The target was an acylphosphatase from Micrococcaceae, a small enzyme that hydrolyses acyl phosphates. Its site was a mostly helical surface with exposed aromatic side chains, several acidic ones and an adjoining loop, and the binder was a 115-residue nanobody. Every structure and outcome described here was computed rather than measured.

Target sequence: MSPHYIGTMADAADHDAGQDVRLRARVEGVVQAVGFRYWTVRKAEELSLTGTVRNEDDGTVAVVVEGPQSVVLEFRRWLGSDDAPGRVDHVEESVSPATGEFSSFDVVY

Starting nanobody: QLQLVESGGGLVQAGGSMRLSCAASRNVSSYTVGWHRQAPGKQRELVAKIFEEYPLYADSVKGRFTISRDNTKNTVYLQMNSLKVEDTAVYYCAAKEGRSRDTYWGQGTQVTVSS

The predicted pose of the binder on its target:
């Protein structure tokens, strides 16, 4: 059990303004083979966020982003929006304090 | 400064086709380039955008519109087929460089679809 779990993005908004957060998201829907990972890289780079995106064997996409809470919230709202690829049916998410382990945003395998 | 010039707009009958061009003043191969449209009284909306070989389309135009790019001519195209009256709008070219929030916009070209 992670002692640093904050919950959802709504819970993170109440936690500690100004501290970098980590959003971990399991994205469900029609999200593989539609350029989803590459457009996610573009969005993360636009927002100067770090982290990773990966296709999972079950057809979902795993996303980890770290950065300022307000910017991570902007990224979260982008998932499933008209400006984002694919048809996002559900996002299983958790938020915790950022670890600072990422120097860029990358596709991983 | 990057400048974008749209061309190819005009009047077309419903069911018809039209191709829009967006000529960039310099190389935009590393940009996301796309088309937005604005009908009278409505907010500007994304129509299509492309980064490298990856297009993205609004649901309302999927299957009817095709975005493509020719980097040797610094030009992005929007092929519009099976046009509907509701496609009537001013179409704007937009380009955004990778790590920038800034968007460059063209002046727009009118597309009018008559029944």
């Amino acid at each position: 059990m992670s002692p640093h779990y904050i919950g959802t993005m709504a819970d993170a908004a109440d936690h500690d303004a100004g501290q970098d957060v980590r959003l971990r998201a399991r994205v469900e829907g029609v999200v593989q083979a539609v350029g989803f990972r590459y457009w996610t890289v573009r969005k993360a780079e636009e927002l100067s966020l770090t982290g990773t995106v990966r296709n999972e064997d079950d057809g979902t996409v795993a996303v980890v982003v770290e950065g300022p809470q307000s910017v991570v919230l902007e990224f979260r709202r982008w998932l499933g929006s008209d400006d984002a690829p694919g048809r996002v049916d559900h996002v299983e998410e958790s938020v915790s304090p950022a670890t600072g382990e990422f120097s860029s945003f990358d596709v991983v395998y | 400064q990057l400048q974008l010039v749209e061309s190819g707009g005009g009047l077309v009958q419903a069911g018809g086709s039209m191709r829009l061009s967006c000529a960039a003043s310099r190389n935009v191969s590393s940009y996301t380039v796309g088309w937005h449209r604005q009908a009278p009284g409505k907010q500007r909306e994304l129509v299509a955008k492309i980064f490298e070989e990856y297009p993205l389309y609004a649901d309302s135009v999927k299957g009817r519109f095709t975005i493509s790019r020719d980097n040797t001519k610094n030009t992005v195209y929007l092929q519009m087929n099976s046009l509907k009256v509701e496609d009537t709008a001013v179409y704007y070219c937009a380009a955004k460089e990778g790590r920038s929030r800034d968007t460059y916009w063209g002046q727009g070209t009118q597309v009018t679809v008559s029944s």

Numbering is sequential along each chain and follows no antibody scheme. On the target, the helices contributed Y38, W39, R42, E45, E46, L47, V71 and E74, and the loop ran from D82 to P85.

In the starting model, the binder gathered T32 of CDR1 and K49, F51, Y54 and L56 of CDR2 around target W39. From CDR3, K96 and R101 formed salt bridges with target E46 and E74, respectively. Each mutant was made from and compared with the best design so far, called the reference.

## Mutant 1: Y54F and G98S

Y54F in CDR2 together with G98S in CDR3 ranked far lower than the starting design. Binder Y54 had rested against target Y38 and W39, while G98 only grazed target R42, E45 and E46. The mutant had no reliable pose, so its contacts could not be read. Losing the tyrosine hydroxyl or the backbone freedom of glycine might have mattered, but the two effects were not separated.

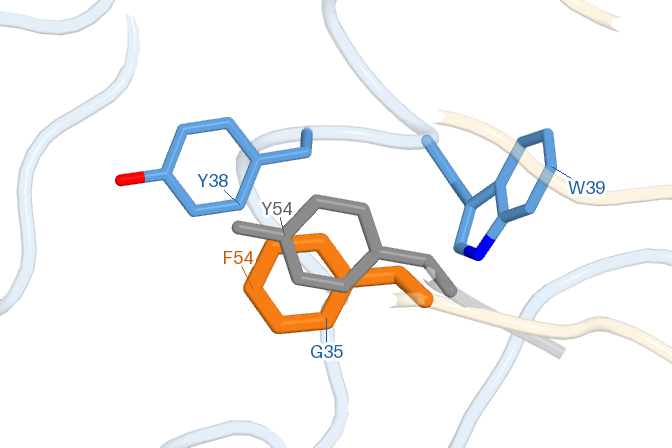
Binder change Y54F beside target G35, Y38 and W39, with the old side chain gray, the new one orange and the target's residues blue. In every panel, a dashed line is a polar contact in that particular model; the description keeps to bonds found in a majority of the models.

## Mutant 2: S30Y

The single CDR1 change S30Y also ranked far lower. The serine had sat at the rim of the interface, just brushing target R42, and with tyrosine the nanobody could not be placed with confidence. A large ring may have been hard for the loop to accommodate, though so faint an original contact explained little.

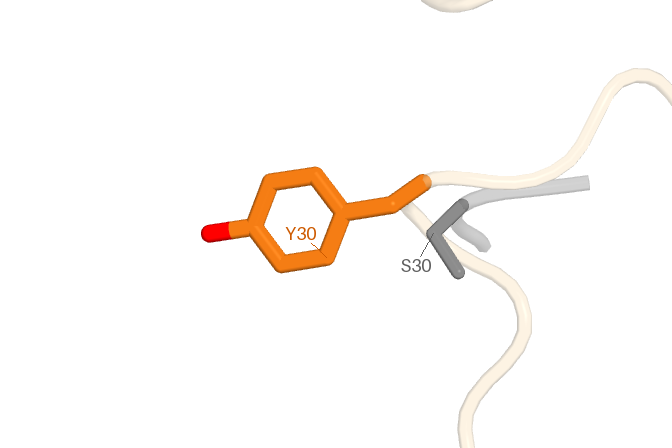
Binder change S30Y, with no target residue near enough to be drawn.

## Mutant 3: T32I and D102E

With T32I in CDR1 and D102E in CDR3, the design ranked far below the reference. Binder T32 had leaned on target W39 and hydrogen-bonded to target R42, whereas D102 had no lasting contact with the target. Isoleucine removed a hydroxyl and glutamate lengthened an acidic side chain. No dependable pose emerged, and the loss could not be assigned to either change.

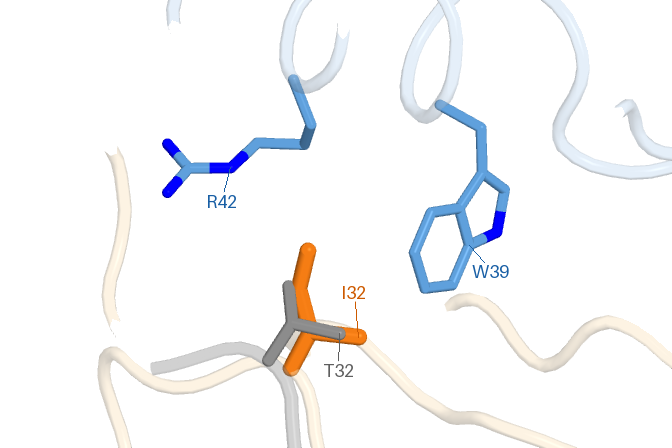
Binder change T32I beside target W39 and R42.

## Mutant 4: Y54M and K96F

Pairing Y54M with K96F gave a much lower rank. Binder Y54 had laid its ring against target Y38 and W39, and K96 had lain along target E46 in a salt bridge. The mutant's placement was uncertain. Methionine offered no flat ring and phenylalanine no charge to meet the glutamate, so either change could have undermined its part of the interface.

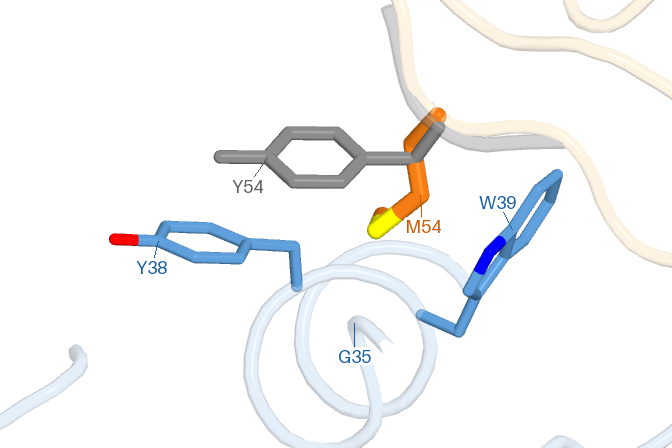
Binder change Y54M near target G35, Y38 and W39, with the mutant laid onto the earlier design's pose.

## Mutant 5: I50V and Y54H

The CDR2 changes I50V and Y54H ranked higher, and both were carried forward. Binder position 50 only skimmed target W39, before and after. At position 54, tyrosine had contacted both target Y38 and W39, while the smaller histidine settled against Y38 and hydrogen-bonded to it. Binder E52 and the backbone of F51 also gained hydrogen bonds to Y38.

Elsewhere, binder T32 lost its hydrogen bond to target R42, and binder K96 came near the like charge of target K43. A compact, polar ring may have let CDR2 fit around Y38 well enough to outweigh these costs, although the valine could have contributed too.

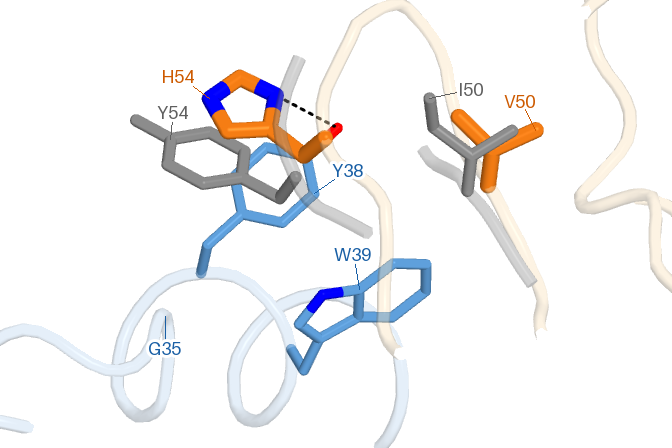
Binder changes Y54H and I50V with target G35, Y38 and W39.

## Mutant 6: K49E and S100T

K49E in CDR2 and S100T in CDR3 ranked far lower than the new reference. Binder K49 had lain against target W39 while forming a salt bridge with target D83 and a hydrogen bond to its backbone. Binder S100 had hardly reached target E46. The mutant yielded no convincing pose. Glutamate would be expected to repel D83, but the threonine could also have been responsible.

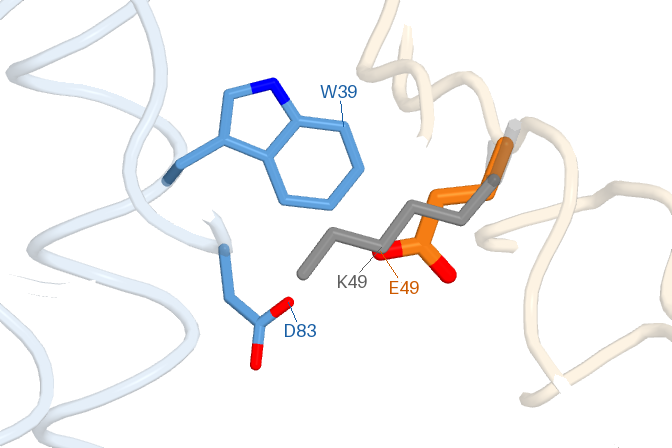
Binder change K49E beside target W39 and D83.

## Mutant 7: G98K

On its own, G98K ranked higher and became the reference. The glycine had made only glancing contact with target E46, and the lysine's one notable feature was its closeness to target R42, another positive charge. The contacts therefore did not explain the gain. Perhaps the added charge suited the acidic neighbourhood of target E45 and E46, or replacing glycine steadied CDR3.

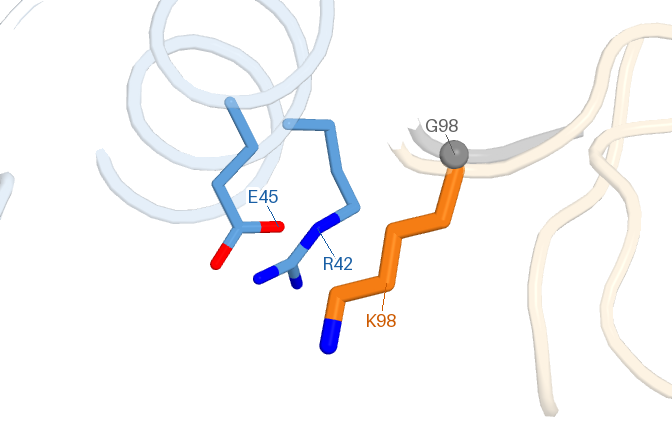
Binder change G98K near target R42 and E45.

## Mutant 8: T32I and K98R

Combining T32I with K98R raised the rank again, and both changes were kept. Binder I32 sat against target W39, as the threonine had. Where lysine had merely approached target R42, R98 lay against both R42 and E45 and formed a salt bridge with the latter. The neighbouring binder R99 also came into contact with E45.

Arginine's flat guanidinium group can stack on another arginine while pairing with a carboxylate, which plausibly suited this mixed-charge patch. Isoleucine may have suited the tryptophan, especially as the threonine's hydrogen bond was already gone. Neither change was isolated, but T32I, part of the low-ranking mutant 3, was at least tolerated in this setting.

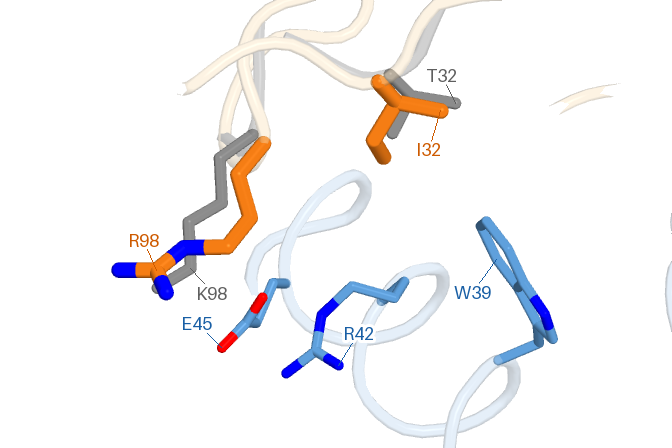
Binder changes K98R and T32I with target W39, R42 and E45.

## Mutant 9: V50L and L56M

The mutant carrying V50L and L56M in CDR2 ranked far lower. Binder L56 had nestled among target W39, A84 and P85. The nanobody now took a different pose, with M56 against target V30, V34, G86 and R87, and position 50 lost its slight touch on target W39. Both changes preserved hydrophobic character, which suggested that side-chain shape at one or both positions helped set the pose.

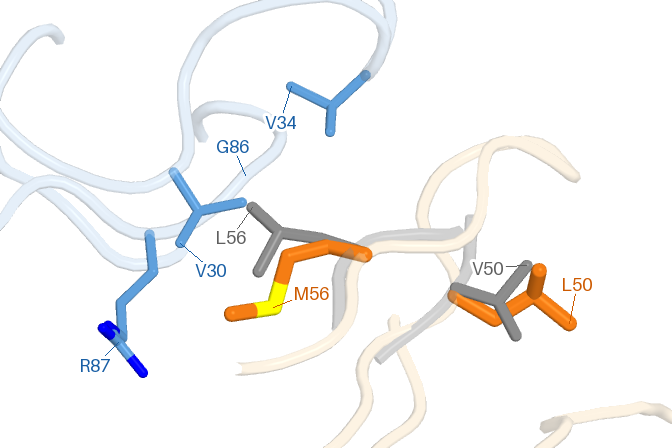
Binder changes L56M and V50L with target V30, V34, G86 and R87, with the old binder laid onto the new pose.

## Mutant 10: V28I and H54Y

V28I in CDR1, with the reversion H54Y, ranked far below the reference. Binder position 28 had no persistent target contact in either form, and Y54 lay against target Y38 as histidine had. The losses appeared elsewhere: binder L56 parted from target A84, and binder R101 from target L47. The larger ring may have shifted the nanobody's seating, though an indirect effect of V28I remained possible.

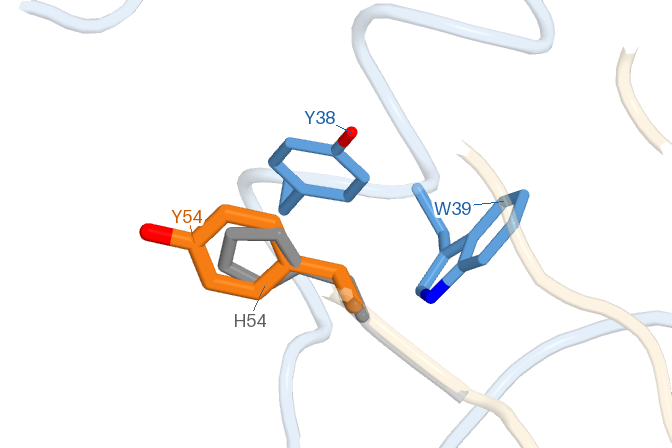
Binder change H54Y beside target Y38 and W39.

## Mutant 11: H54F

H54F alone ranked far lower. Phenylalanine still met target Y38, but the hydrogen bond from binder E52 to that tyrosine disappeared. This isolated position 54 and showed that an aromatic ring was not sufficient there. Histidine's smaller size or its ring nitrogens probably supported the polar contacts around Y38.

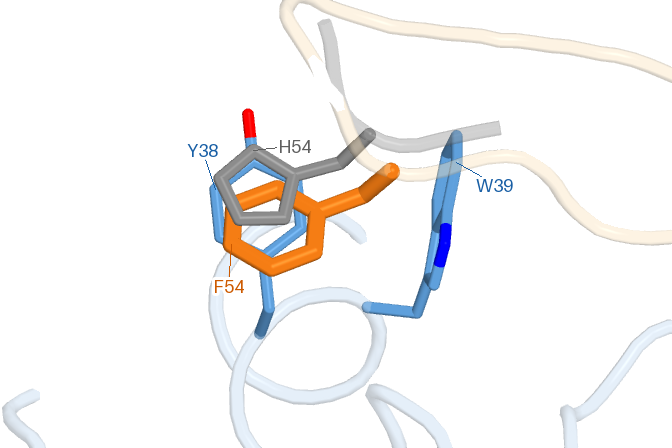
Binder change H54F beside target Y38 and W39.

## Mutant 12: H54Y and R98G

Restoring two starting residues through H54Y and R98G produced a much lower rank. Binder Y54 contacted target G35 and Y38, but the backbone of binder F51 lost its hydrogen bond to Y38. Glycine gave up the arginine's salt bridge with target E45 and only brushed target R42. Binder R99 also lost its salt bridge with E45, and R101 its contact with target L47.

A new packing contact between binder K49 and target D83 evidently did not compensate. Both CDR2 and CDR3 seemed to have loosened, with the share of each change unresolved.

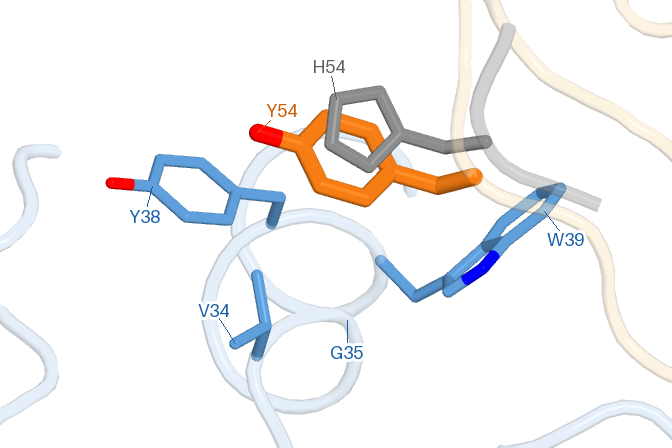
Binder change H54Y with target V34, G35, Y38 and W39.

## Mutant 13: P55Y and R101S

The rank fell far below the reference with P55Y in CDR2 and R101S in CDR3. Binder position 55 stayed at the fringe of target W39. Binder R101 had stretched across target E46 and L47 to a salt bridge with E74, whereas serine scarcely reached E46. Losing that length and charge was the visible explanation, although removing proline could also have altered CDR2.

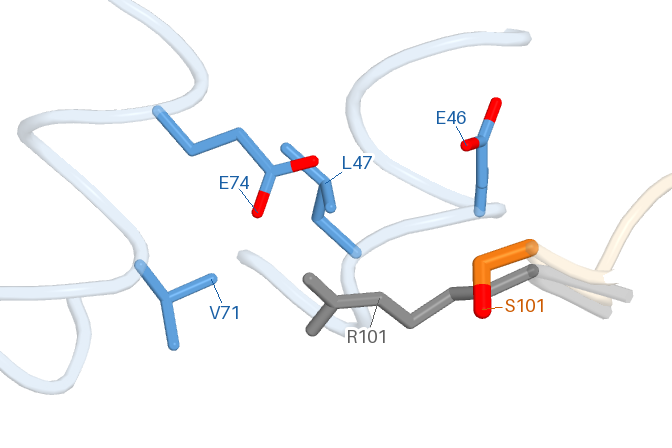
Binder change R101S with target E46, L47, V71 and E74.

## Mutant 14: H54D and R99Q

H54D and R99Q together ranked far lower. Binder H54 had rested on target Y38, and R99 had formed a salt bridge with target E45. No trustworthy pose was found for the mutant. Aspartate removed the ring and glutamine the positive charge, and both made the binder more negative, which probably suited this acidic site poorly.

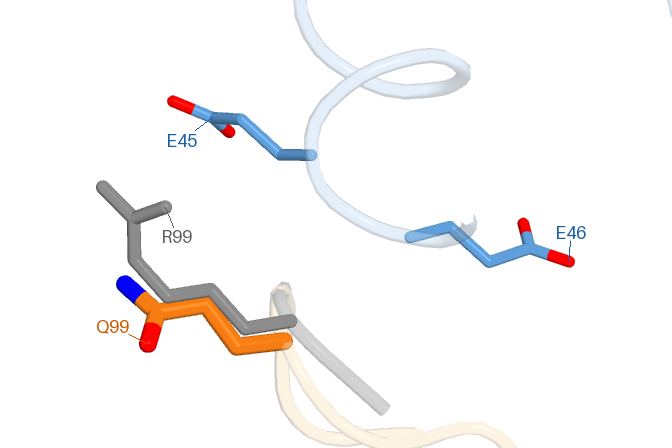
Binder change R99Q near target E45 and E46, with the mutant laid onto the earlier design's pose.

## Mutant 15: H54F and R101S

When H54F was combined with R101S, the design ranked much lower. In the reference, binder H54 had contacted target Y38, and R101 had engaged target E46, L47 and E74. This mutant could not be positioned reliably. H54F had already been costly alone while still giving a pose, so losing the arginine may have compounded the damage.

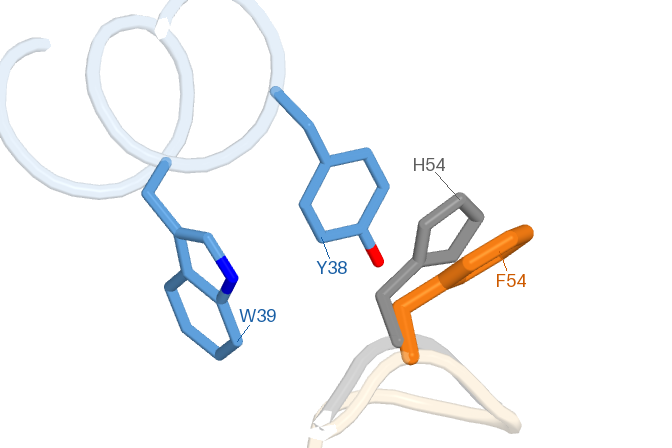
Binder change H54F near target Y38 and W39, with the mutant laid onto the earlier design's pose.

## Mutant 16: S100T

By itself, S100T ranked far lower than the reference. Binder S100 had only grazed target E46, yet an extra methyl group left the pose unresolved. The contacts did not account for this, though a branched side chain might have disturbed the CDR3 backbone between R99 and R101. The result also meant that the drop in mutant 6 could not safely be attributed to K49E.

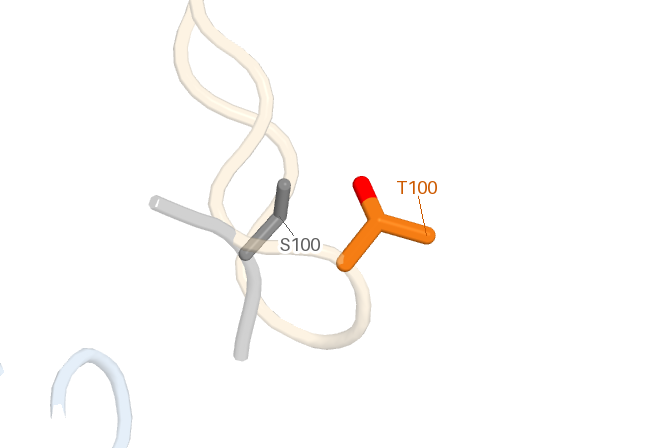
Binder change S100T, with the mutant laid onto the earlier design's pose and no target residue near enough to be drawn.

## The final design and what the predictions favored

The best design was mutant 8, which differed from the start by T32I, I50V, Y54H and G98R. It ranked far higher than the starting nanobody, and its interface was predicted with confidence.

Final nanobody: QLQLVESGGGLVQAGGSMRLSCAASRNVSSYIVGWHRQAPGKQRELVAKVFEEHPLYADSVKGRFTISRDNTKNTVYLQMNSLKVEDTAVYYCAAKERRSRDTYWGQGTQVTVSS

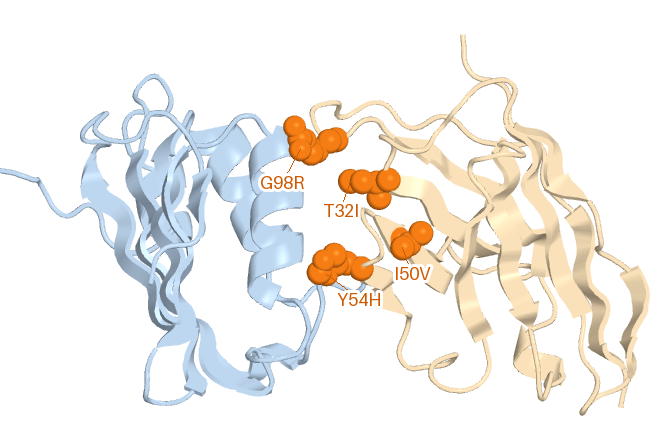
The whole final complex, with the target pale blue, the binder pale orange and the side chains that differ from the start as orange spheres.

The predictions favored a binder that surrounded target W39 with nonpolar surface and offered hydrogen bonds to target Y38. Binder I32, K49, F51 and L56 covered the tryptophan, with K49 also pairing with target D83 and L56 reaching target A84 and P85. Binder E52 and the F51 backbone supplied the hydrogen bonds to Y38. Beside them, position 54 did best with the small, polar ring of histidine. Phenylalanine was clearly worse, and tyrosine, methionine and aspartate appeared in low-ranking double mutants.

On the acidic side of the site, the favored binder carried long, positive CDR3 side chains: K96 for target E46, R98 and R99 for target E45, and R101 reaching over target L47 to E74.

Mutants that removed these charges, reversed that of binder K49 or altered binder V50 and L56 together all ranked far lower, though each involved paired changes. The single changes S30Y and S100T were also strongly disfavored despite minimal target contact, so the predictions favored keeping the small serines at those rim positions.